# Redesigning a minibinder against RsfS, step by step

The target is the bacterial ribosomal silencing factor RsfS.

Target sequence: MEKTLPQHINIAMDAALDKKGFNLSLLDVSSLTPICDYFLIVSASSTIQVKAIVDNIEEKLSEIGLTPYRIEGKNAARWVLMDYGDLVVHVFVEEEREFYDLERLWRTAENYRHDVVDKV

Starting binder sequence: GLSEEIRKLIEEKVKEFAKSKEELEKYYKMILVKVQRKVIEELVEEGKVDYDSENYKEVVKLVNKIADEVMKKKLAQ

Predicted structure:
Amino acid sequence: MEKTLPQHINIAMDAALDKKGFNLSLLDVSSLTPICDYFLIVSASSTIQVKAIVDNIEEKLSEIGLTPYRIEGKNAARWVLMDYGDLVVHVFVEEEREFYDLERLWRTAENYRHDVVDKV
Amino acid sequence: GLSEEIRKLIEEKVKEFAKSKEELEKYYKMILVKVQRKVIEELVEEGKVDYDSENYKEVVKLVNKIADEVMKKKLAQ
């Protein structure tokens, strides 16, 4: 079975790691919601780092012609949501990630892509 | 039934998290996520679903579908 991901998801993950994002989770939610196919969830240690991660993801995806439909929460930068349609990226400071705990709601035994995230 | 209970909860949480149409437009996706999270949490707390149950996935799908419908109607008003 092929384990390749769409190019833009790999670019977003690499851009997050490049700015020291950590605890990356990639969830395939395509069978759970019509809203998108993937959630990418990233931790950062500070609001400054959240902004750096978000800016780098935006920059790298723009290089392949992708701009987000919306970015929400960037001013406060405790939780930033980047909506690319088939991909929604969540960048959190650690405290906010623990509070919202999105993985409890969206992660199933079969939809976490650990084989991709753990490679790094 | 459960579907009607879910819709009622969703409508309640949308009113709680979006005080105006401008706020709903500006934070649409975050409000959608918050609504979905809170509705599922309340269903679990009430014993209507369990995070570990076989039908959890189907309940999540139902919540997501109804939340998307309610939020889109609110924006169209």

Every structure and outcome here is a computed prediction, with no binding measurements behind it.

## Step 1: K26A and K57F

Q: Binder Lys26 grazes target Arg70 and Glu72, while binder Lys57 rests against target Leu32. What do K26A and K57F do?

A: Predicted affinity is lower, so the starting design remains the parent, the design that new mutations are made on. Ala26 stays peripheral, and Phe57 touches target Thr108 as well as Leu32. These contacts do not explain the decline.

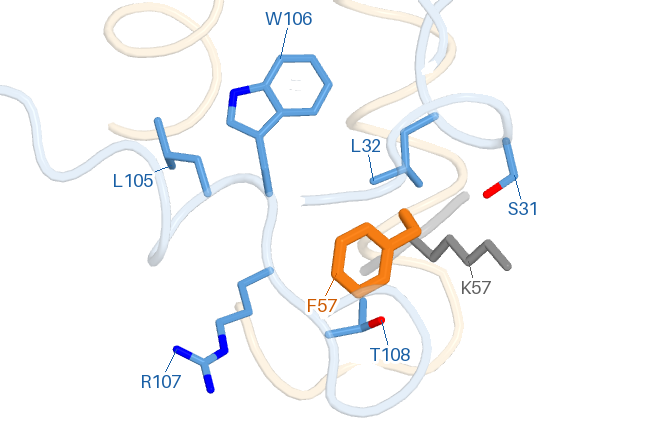
K57F near target Leu32 and Thr108, with the old side chain gray, the new one orange and target residues blue. Dashes in these pictures mark polar contacts in a single prediction; only those that persist from model to model count as bonds in the text.

## Step 2: Y56I and N64R

Q: Binder Tyr56 hydrogen-bonds to the backbone of target Leu105. Binder Asn64 does the same at target Leu32 and touches Thr33 and Trp106. How does the design fare with Y56I and N64R?

A: It ranks far worse than the parent and is dropped. The binder can no longer be placed reliably on the target. Isoleucine has no hydroxyl to bond with, and arginine may be too long for the asparagine's site, so either could be responsible.

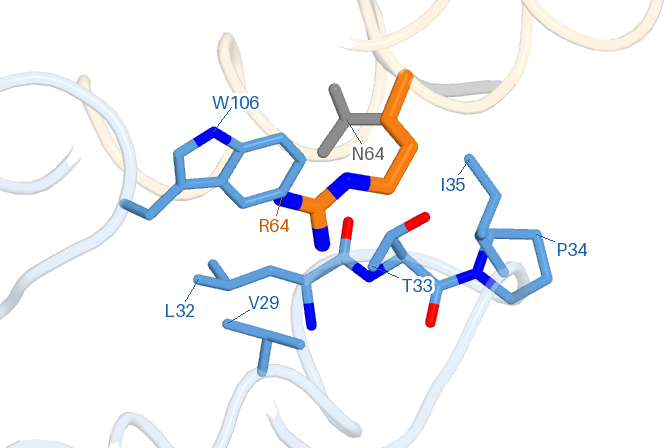
N64R, overlaid on the parent's pose, near target Leu32, Thr33 and Trp106.

## Step 3: K26H and Y51E

Q: Binder Lys26 lies at the fringe of target Arg70 and Glu72, and Tyr51, in a binder loop, leans on target Arg104. What follows from K26H and Y51E?

A: The pair is predicted to be damaging, and the parent stays. His26 remains marginal, while Glu51 forms a salt bridge with target Arg104. That charge pair may be worth less than an aromatic ring lying against the arginine.

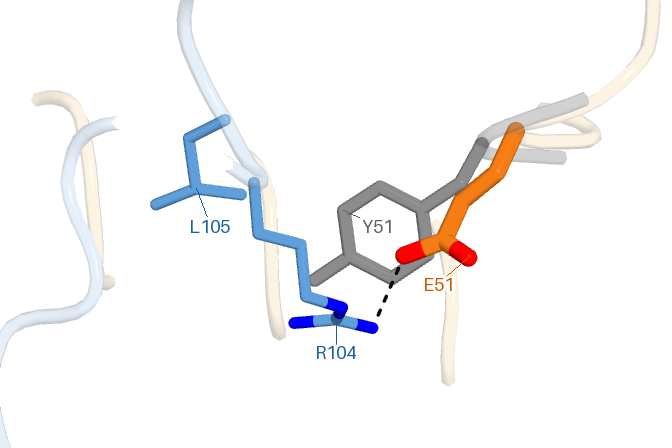
Y51E beside target Arg104 and Leu105.

## Step 4: M30A and R37T

Q: Binder Met30 nestles among target Glu72, Gly73, Trp79, Val80 and Leu81, with a backbone hydrogen bond to Glu72. Binder Arg37 lies against target Tyr100 and bonds to the backbone there and at Phe99. What happens with M30A and R37T?

A: Predicted affinity is far lower, and the parent is retained. No dependable bound arrangement emerges. Both side chains become much shorter, plausibly loosening the binder's second helix at two sites together.

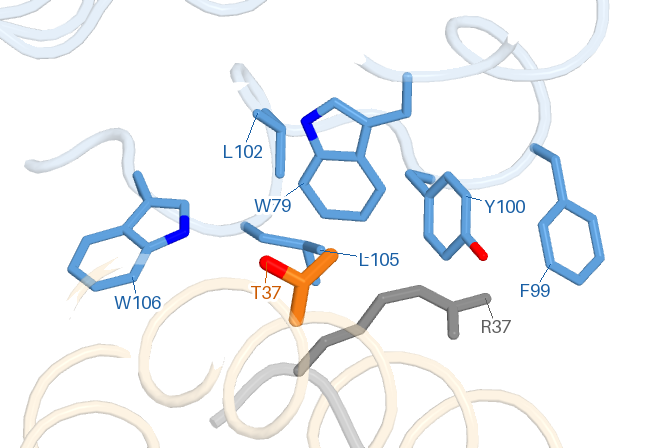
R37T with target Phe99, Tyr100 and Leu102.

## Step 5: Y27K and R37I

Q: Binder Tyr27 skims target Glu72 and Gly73, while binder Arg37 bonds to the target backbone at Phe99 and Tyr100. Where do Y27K and R37I leave the design?

A: It ranks worse, and neither mutation is kept. Lys27 only brushes target Glu72. Ile37 meets target Tyr100 and Leu102, but its side chain cannot form hydrogen bonds, which may leave the nearby target backbone short of a partner.

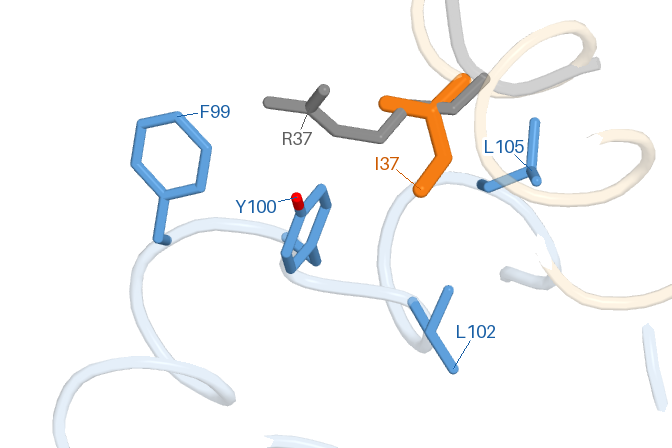
R37I among target Phe99, Tyr100, Leu102 and Leu105.

## Step 6: M30A and I40T

Q: Binder Met30 covers the patch around target Trp79 and Leu81, and binder Ile40 contacts target Leu105. What is the effect of M30A with I40T?

A: The combination is predicted to be severely damaging and is discarded. Thr40 still reaches target Leu105, but Ala30 hardly meets its patch. Binder residues 28 to 30 also lose their backbone hydrogen bonds to target Glu72, suggesting that methionine helps seat this whole stretch.

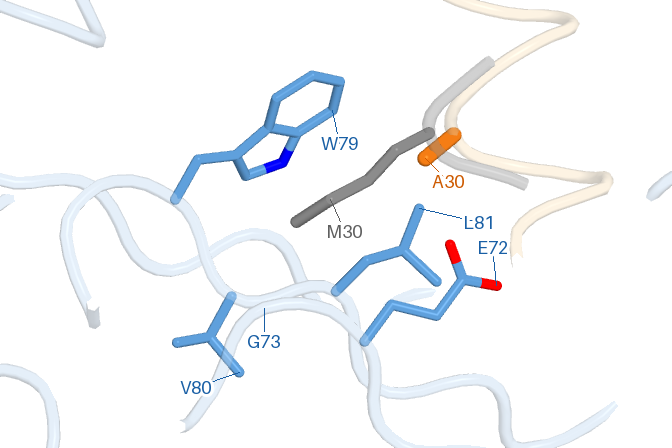
M30A facing target Glu72, Trp79 and Leu81.

## Step 7: M30V and Y56L

Q: Binder Met30 sits against target Trp79 and Leu81, and binder Tyr56 bonds to the backbone of target Leu105. How do the aliphatic replacements M30V and Y56L compare with the parent?

A: The variant ranks far worse, leaving the parent in place. Its position on the target is uncertain. Valine probably lacks methionine's reach, and leucine cannot supply tyrosine's hydrogen bond, though their effects cannot be separated here.

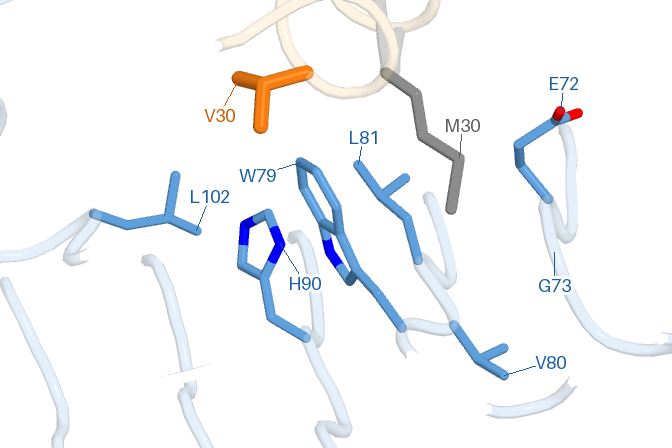
M30V with target Glu72, Trp79, Val80 and Leu81.

## Step 8: M30L and Q36M

Q: Binder Met30 lies between target Glu72 and Trp79, while binder Gln36 makes only glancing contact with target Ile35 and Trp106. What comes of M30L and Q36M?

A: Predicted affinity is much lower, so both are dropped. There is no trustworthy model of the complex to inspect. Leucine is about as large as methionine but branched, so shape may matter at binder position 30, although Q36M could also contribute.

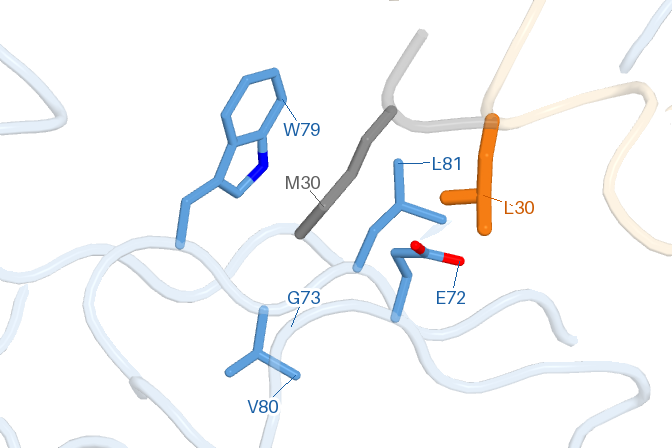
M30L near target Glu72, Gly73, Trp79 and Leu81.

## Step 9: K57E and D68S

Q: In the binder's third helix, Lys57 touches target Leu32, and Asp68 just reaches target Pro34. What do K57E and D68S change?

A: The design ranks worse, and the parent stands. Glu57 contacts target Leu32 and Thr108, while Ser68 remains at the edge of target Pro34. The charge reversal might be unfavorable, but the contacts show no clear cause.

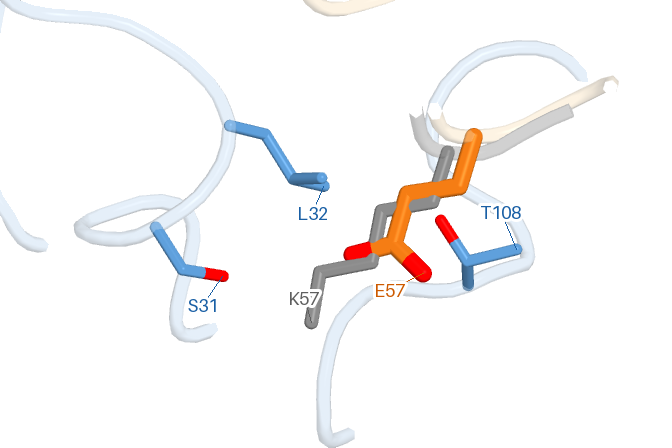
K57E beside target Ser31, Leu32 and Thr108.

## Step 10: Y27N and V60L

Q: Binder Tyr27 brushes target Glu72 and Gly73, and binder Val60 grazes target Leu32 and Leu105. How does the design respond to Y27N and V60L?

A: Predicted affinity is higher, and this variant becomes the parent. Leu60 fits against target Leu105 and Trp106, while Asn27 stays peripheral. Elsewhere, binder Tyr51 gains a backbone hydrogen bond to target Arg107, and binder Met30 loses touch with target Val80. Leucine's extra carbon probably fills a hydrophobic gap, though a contribution from Y27N cannot be excluded.

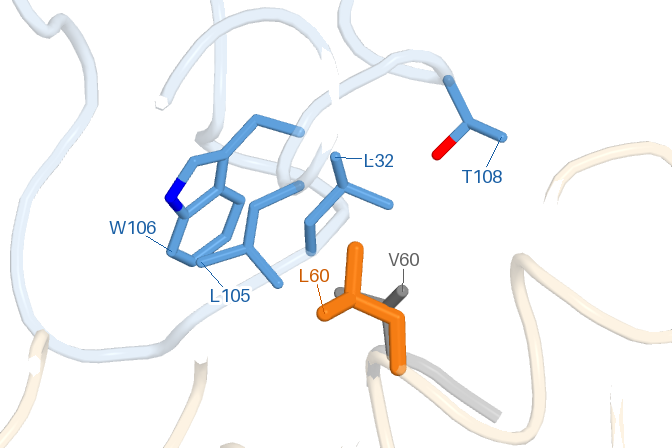
V60L with target Leu32, Leu105 and Trp106.

## Step 11: M30K and L60V

Q: Binder Met30 contacts target Glu72, Gly73, Trp79 and Leu81, and binder Leu60 meets target Leu105 and Trp106. What happens with M30K and L60V?

A: Together they are predicted to be damaging and are not adopted. Lys30 preserves most of methionine's contacts and bonds to the backbone of target Trp79, perhaps because it too is long and unbranched. Val60 falls short of its hydrophobic neighbors, and binder Tyr51 loses its bond to target Arg107, so the return to valine may explain part of the loss.

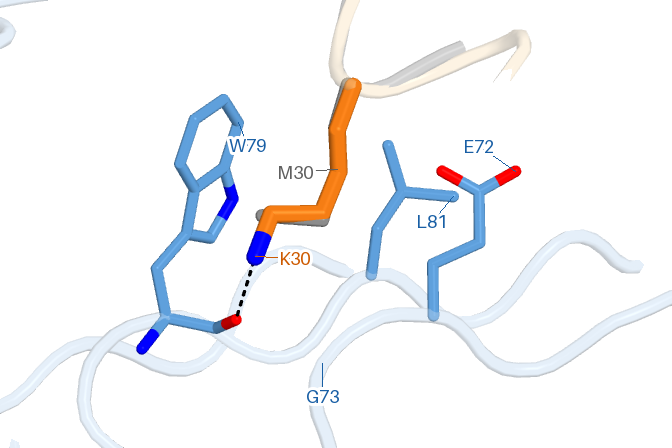
M30K among target Glu72, Gly73, Trp79 and Leu81.

## Step 12: K34F and K57F

Q: Binder Lys34 spans target Trp79 and Tyr100, while binder Lys57 now touches target Leu32 and Thr108. What is the result of K34F and K57F?

A: The variant ranks worse and is set aside. Phe57 has the same partners as the lysine, but Phe34 retains only target Tyr100, and binder Arg37 loses its bond to target Phe99. A rigid ring may bridge the two target aromatics less well than a flexible chain.

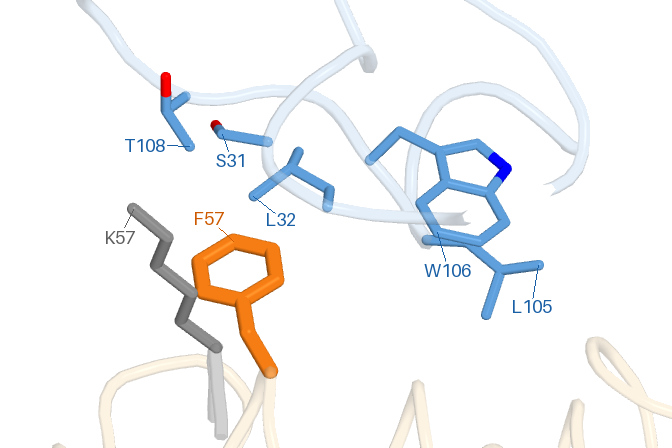
K57F near target Leu32, Trp106 and Thr108.

## Step 13: K34Y and Y51D

Q: Binder Lys34 lies along target Trp79 and Tyr100. Binder Tyr51 rests on target Arg104 and Arg107, with a backbone hydrogen bond to the latter. How do K34Y and Y51D fare?

A: Predicted affinity is lower, so the parent is unchanged. Tyr34 misses target Trp79, as phenylalanine did, and Asp51 finds no lasting partner despite the nearby arginines. With both acidic replacements in mind, the binder loop seems to gain more from a broad ring than from negative charge.

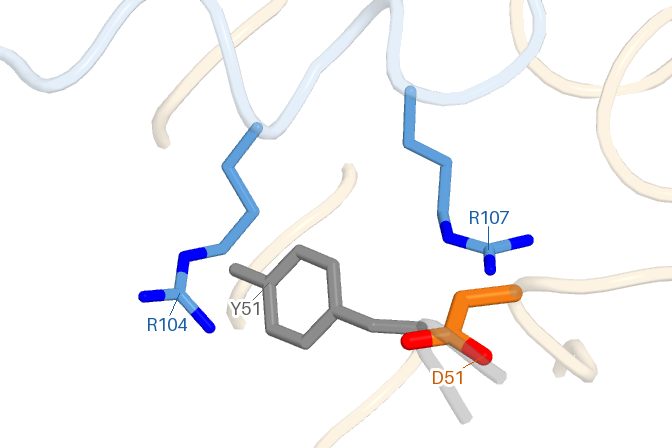
Y51D beside target Arg104 and Arg107.

## Step 14: V33S and D68M

Q: Binder Val33 contacts target Trp79, and binder Asp68 skims target Pro34 and Ile35. What do V33S and D68M bring?

A: The pair is predicted to be advantageous and is carried forward in a new parent. Ser33 still meets target Trp79, while Met68 settles onto target Pro34 and Ile35. That nonpolar surface should suit methionine better than aspartate or the serine of step 9, although V33S may share the credit.

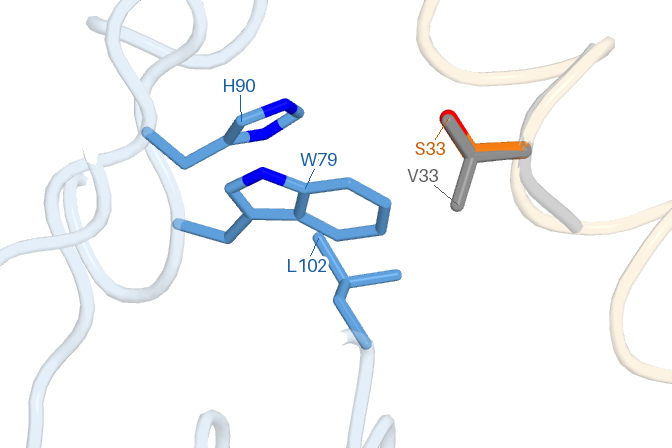
V33S with target Trp79, His90 and Leu102.

## Step 15: K29R and K57P

Q: Binder Lys29 forms a salt bridge with target Asp83, hydrogen-bonds with Ile35 and Glu72, and touches Leu81. Binder Lys57 contacts target Leu32 and Thr108. What follows from K29R and K57P?

A: The design ranks worse, and the parent stays. Arg29 keeps the salt bridge but loses the bond to the backbone of target Ile35 and brings its positive charge close to target Arg70. Pro57 loses target Leu32. Charge repulsion and proline's tendency to disturb helices are both plausible causes.

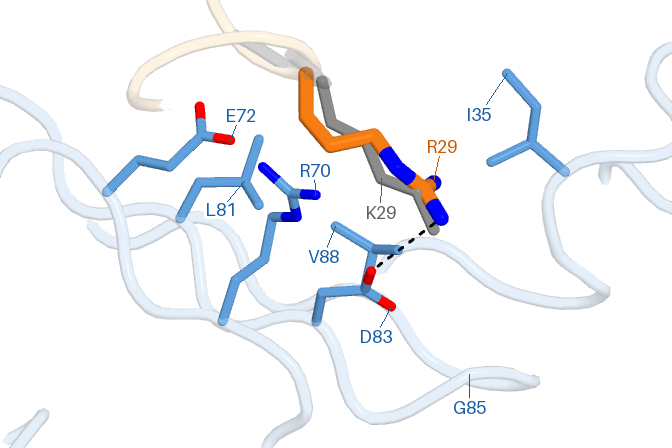
K29R among target Ile35, Arg70, Glu72 and Asp83.

## Step 16: E25Y and Y56I

Q: In this parent, binder Glu25 only grazes target Arg70. Binder Tyr56 lies against target Leu105 and Arg107 and bonds to the Leu105 backbone. What is the effect of E25Y and Y56I?

A: Predicted affinity is far lower, and neither is kept. Tyr25 makes a backbone hydrogen bond to target Arg70, but Ile56 has no persistent contact, and binder Tyr51 loses its bond to target Arg107. Together with steps 2 and 7, this points to binder Tyr56 as a likely anchor.

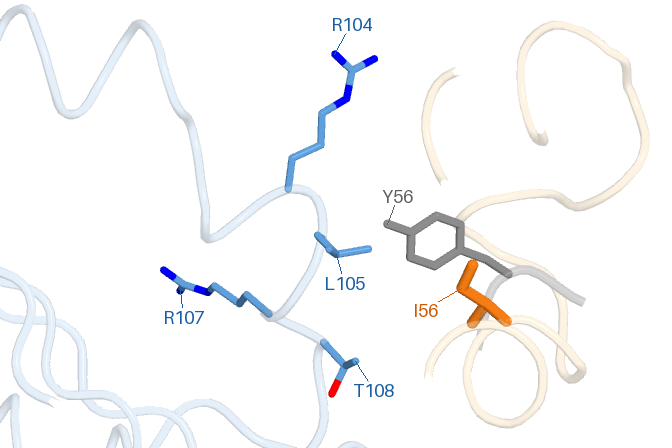
Y56I near target Leu105 and Arg107.

## Step 17: R37S and I66L

Q: Binder Arg37 now lies against target Phe99 and Tyr100 without its earlier hydrogen bonds, and binder Ile66 has no regular partner on the target. How do R37S and I66L compare with the parent?

A: The variant ranks better and takes over as parent. Ser37 touches target Tyr100 and bonds to its backbone. Binder Lys38 gains a bond to the backbone of target Phe99, and binder Gln36 reaches target Leu105. A small polar residue may let the helix sit closer. Leu66 stays off the interface, though it could act through the fold.

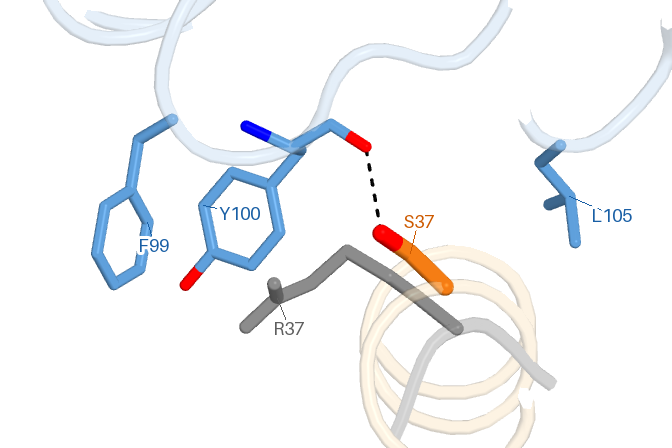
R37S beside target Phe99, Tyr100 and Leu105.

## Step 18: N27R and L32Y

Q: Binder Asn27 sits at the margin of target Arg70, Glu72 and Gly73, and the binder's own Leu32 contacts target Ile35. What happens with N27R and L32Y?

A: They are predicted to be highly damaging and are discarded. The binder finds no convincing placement, so any explanation is tentative. The new arginine might repel target Arg70, or the tyrosine might crowd target Ile35.

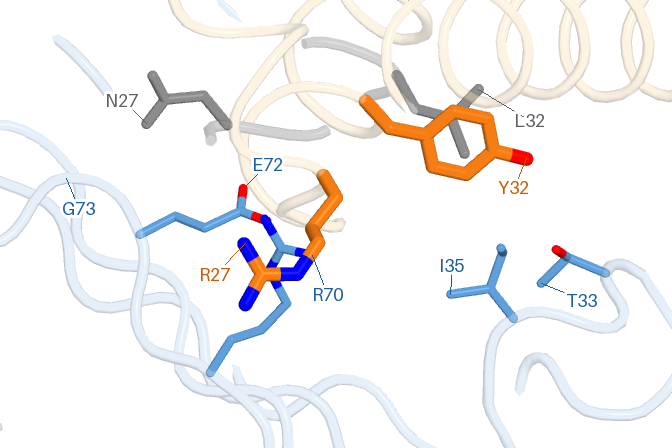
N27R and L32Y, overlaid on the parent's pose, near target Ile35, Arg70 and Glu72.

## Step 19: K26L and K38R

Q: Binder Lys26 has a backbone hydrogen bond to target Arg70. Binder Lys38 contacts target Phe99 and Tyr100 and bonds to the Phe99 backbone. Where do K26L and K38R leave the design?

A: It ranks far worse, and the parent is retained. Both new residues preserve those interactions, but other binder contacts disappear: Met30 with target Leu81, Gln36 with target Leu105, and the packing of Ser37 against target Tyr100. The helix may have shifted, though the contacts do not show which mutation would cause that.

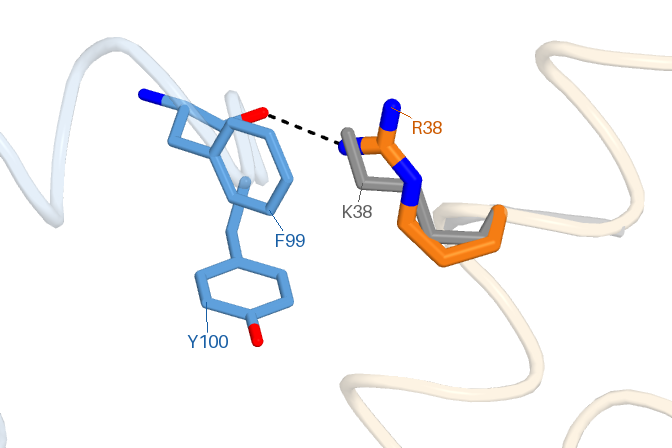
K38R with target Phe99 and Tyr100.

## The resulting design

The best design comes from step 17 and carries Y27N, V33S, R37S, V60L, I66L and D68M. It ranks far better than the start, and its interface is predicted with confidence.

Final binder sequence: GLSEEIRKLIEEKVKEFAKSKEELEKNYKMILSKVQSKVIEELVEEGKVDYDSENYKEVLKLVNKLAMEVMKKKLAQ

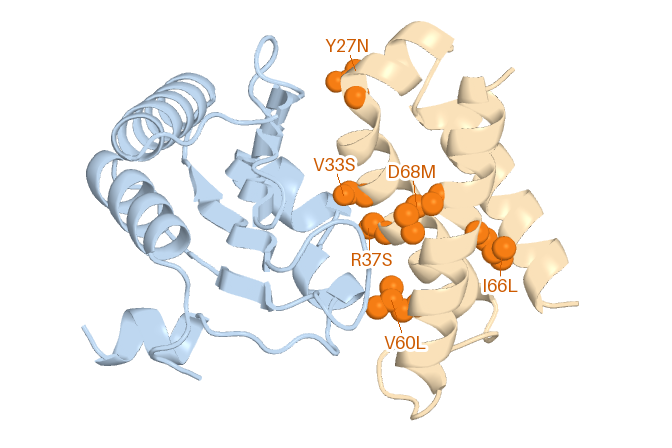
The whole final complex, with the target pale blue, the binder pale orange and side chains that differ from the start as orange spheres.

## What RsfS wants from a binder

Mutations came in pairs, so preferences at single positions are inferences. On the binder's second helix, the predictions favor a long, unbranched Met30 against target Trp79 and Leu81, with the surrounding backbone bonded to target Glu72. They favor flexible lysines at binder position 29, paired with target Asp83, and at 34 and 38, along the target's aromatic rings. A small, polar binder Ser37 suits the backbone of target Tyr100.

In the binder's loop and third helix, the predictions favor Tyr51 against target Arg104 and Arg107, and hydrogen-bond donors facing the target backbone: binder Tyr56 to target Leu105, and binder Asn64 to target Leu32. Nonpolar patches appear to reward reach, with binder Leu60 on target Leu105 and Trp106 and binder Met68 on target Pro34 and Ile35.

The binder changes they most consistently and strongly disfavor are short or branched residues at 30 and aliphatic ones at 56. Acids at 51, aromatics at 34 and replacements of Lys26 or Lys57 also accompany lower predicted affinity, as do new arginines near target Arg70. An added contact or salt bridge is not enough by itself, since several variants gain one and still rank worse.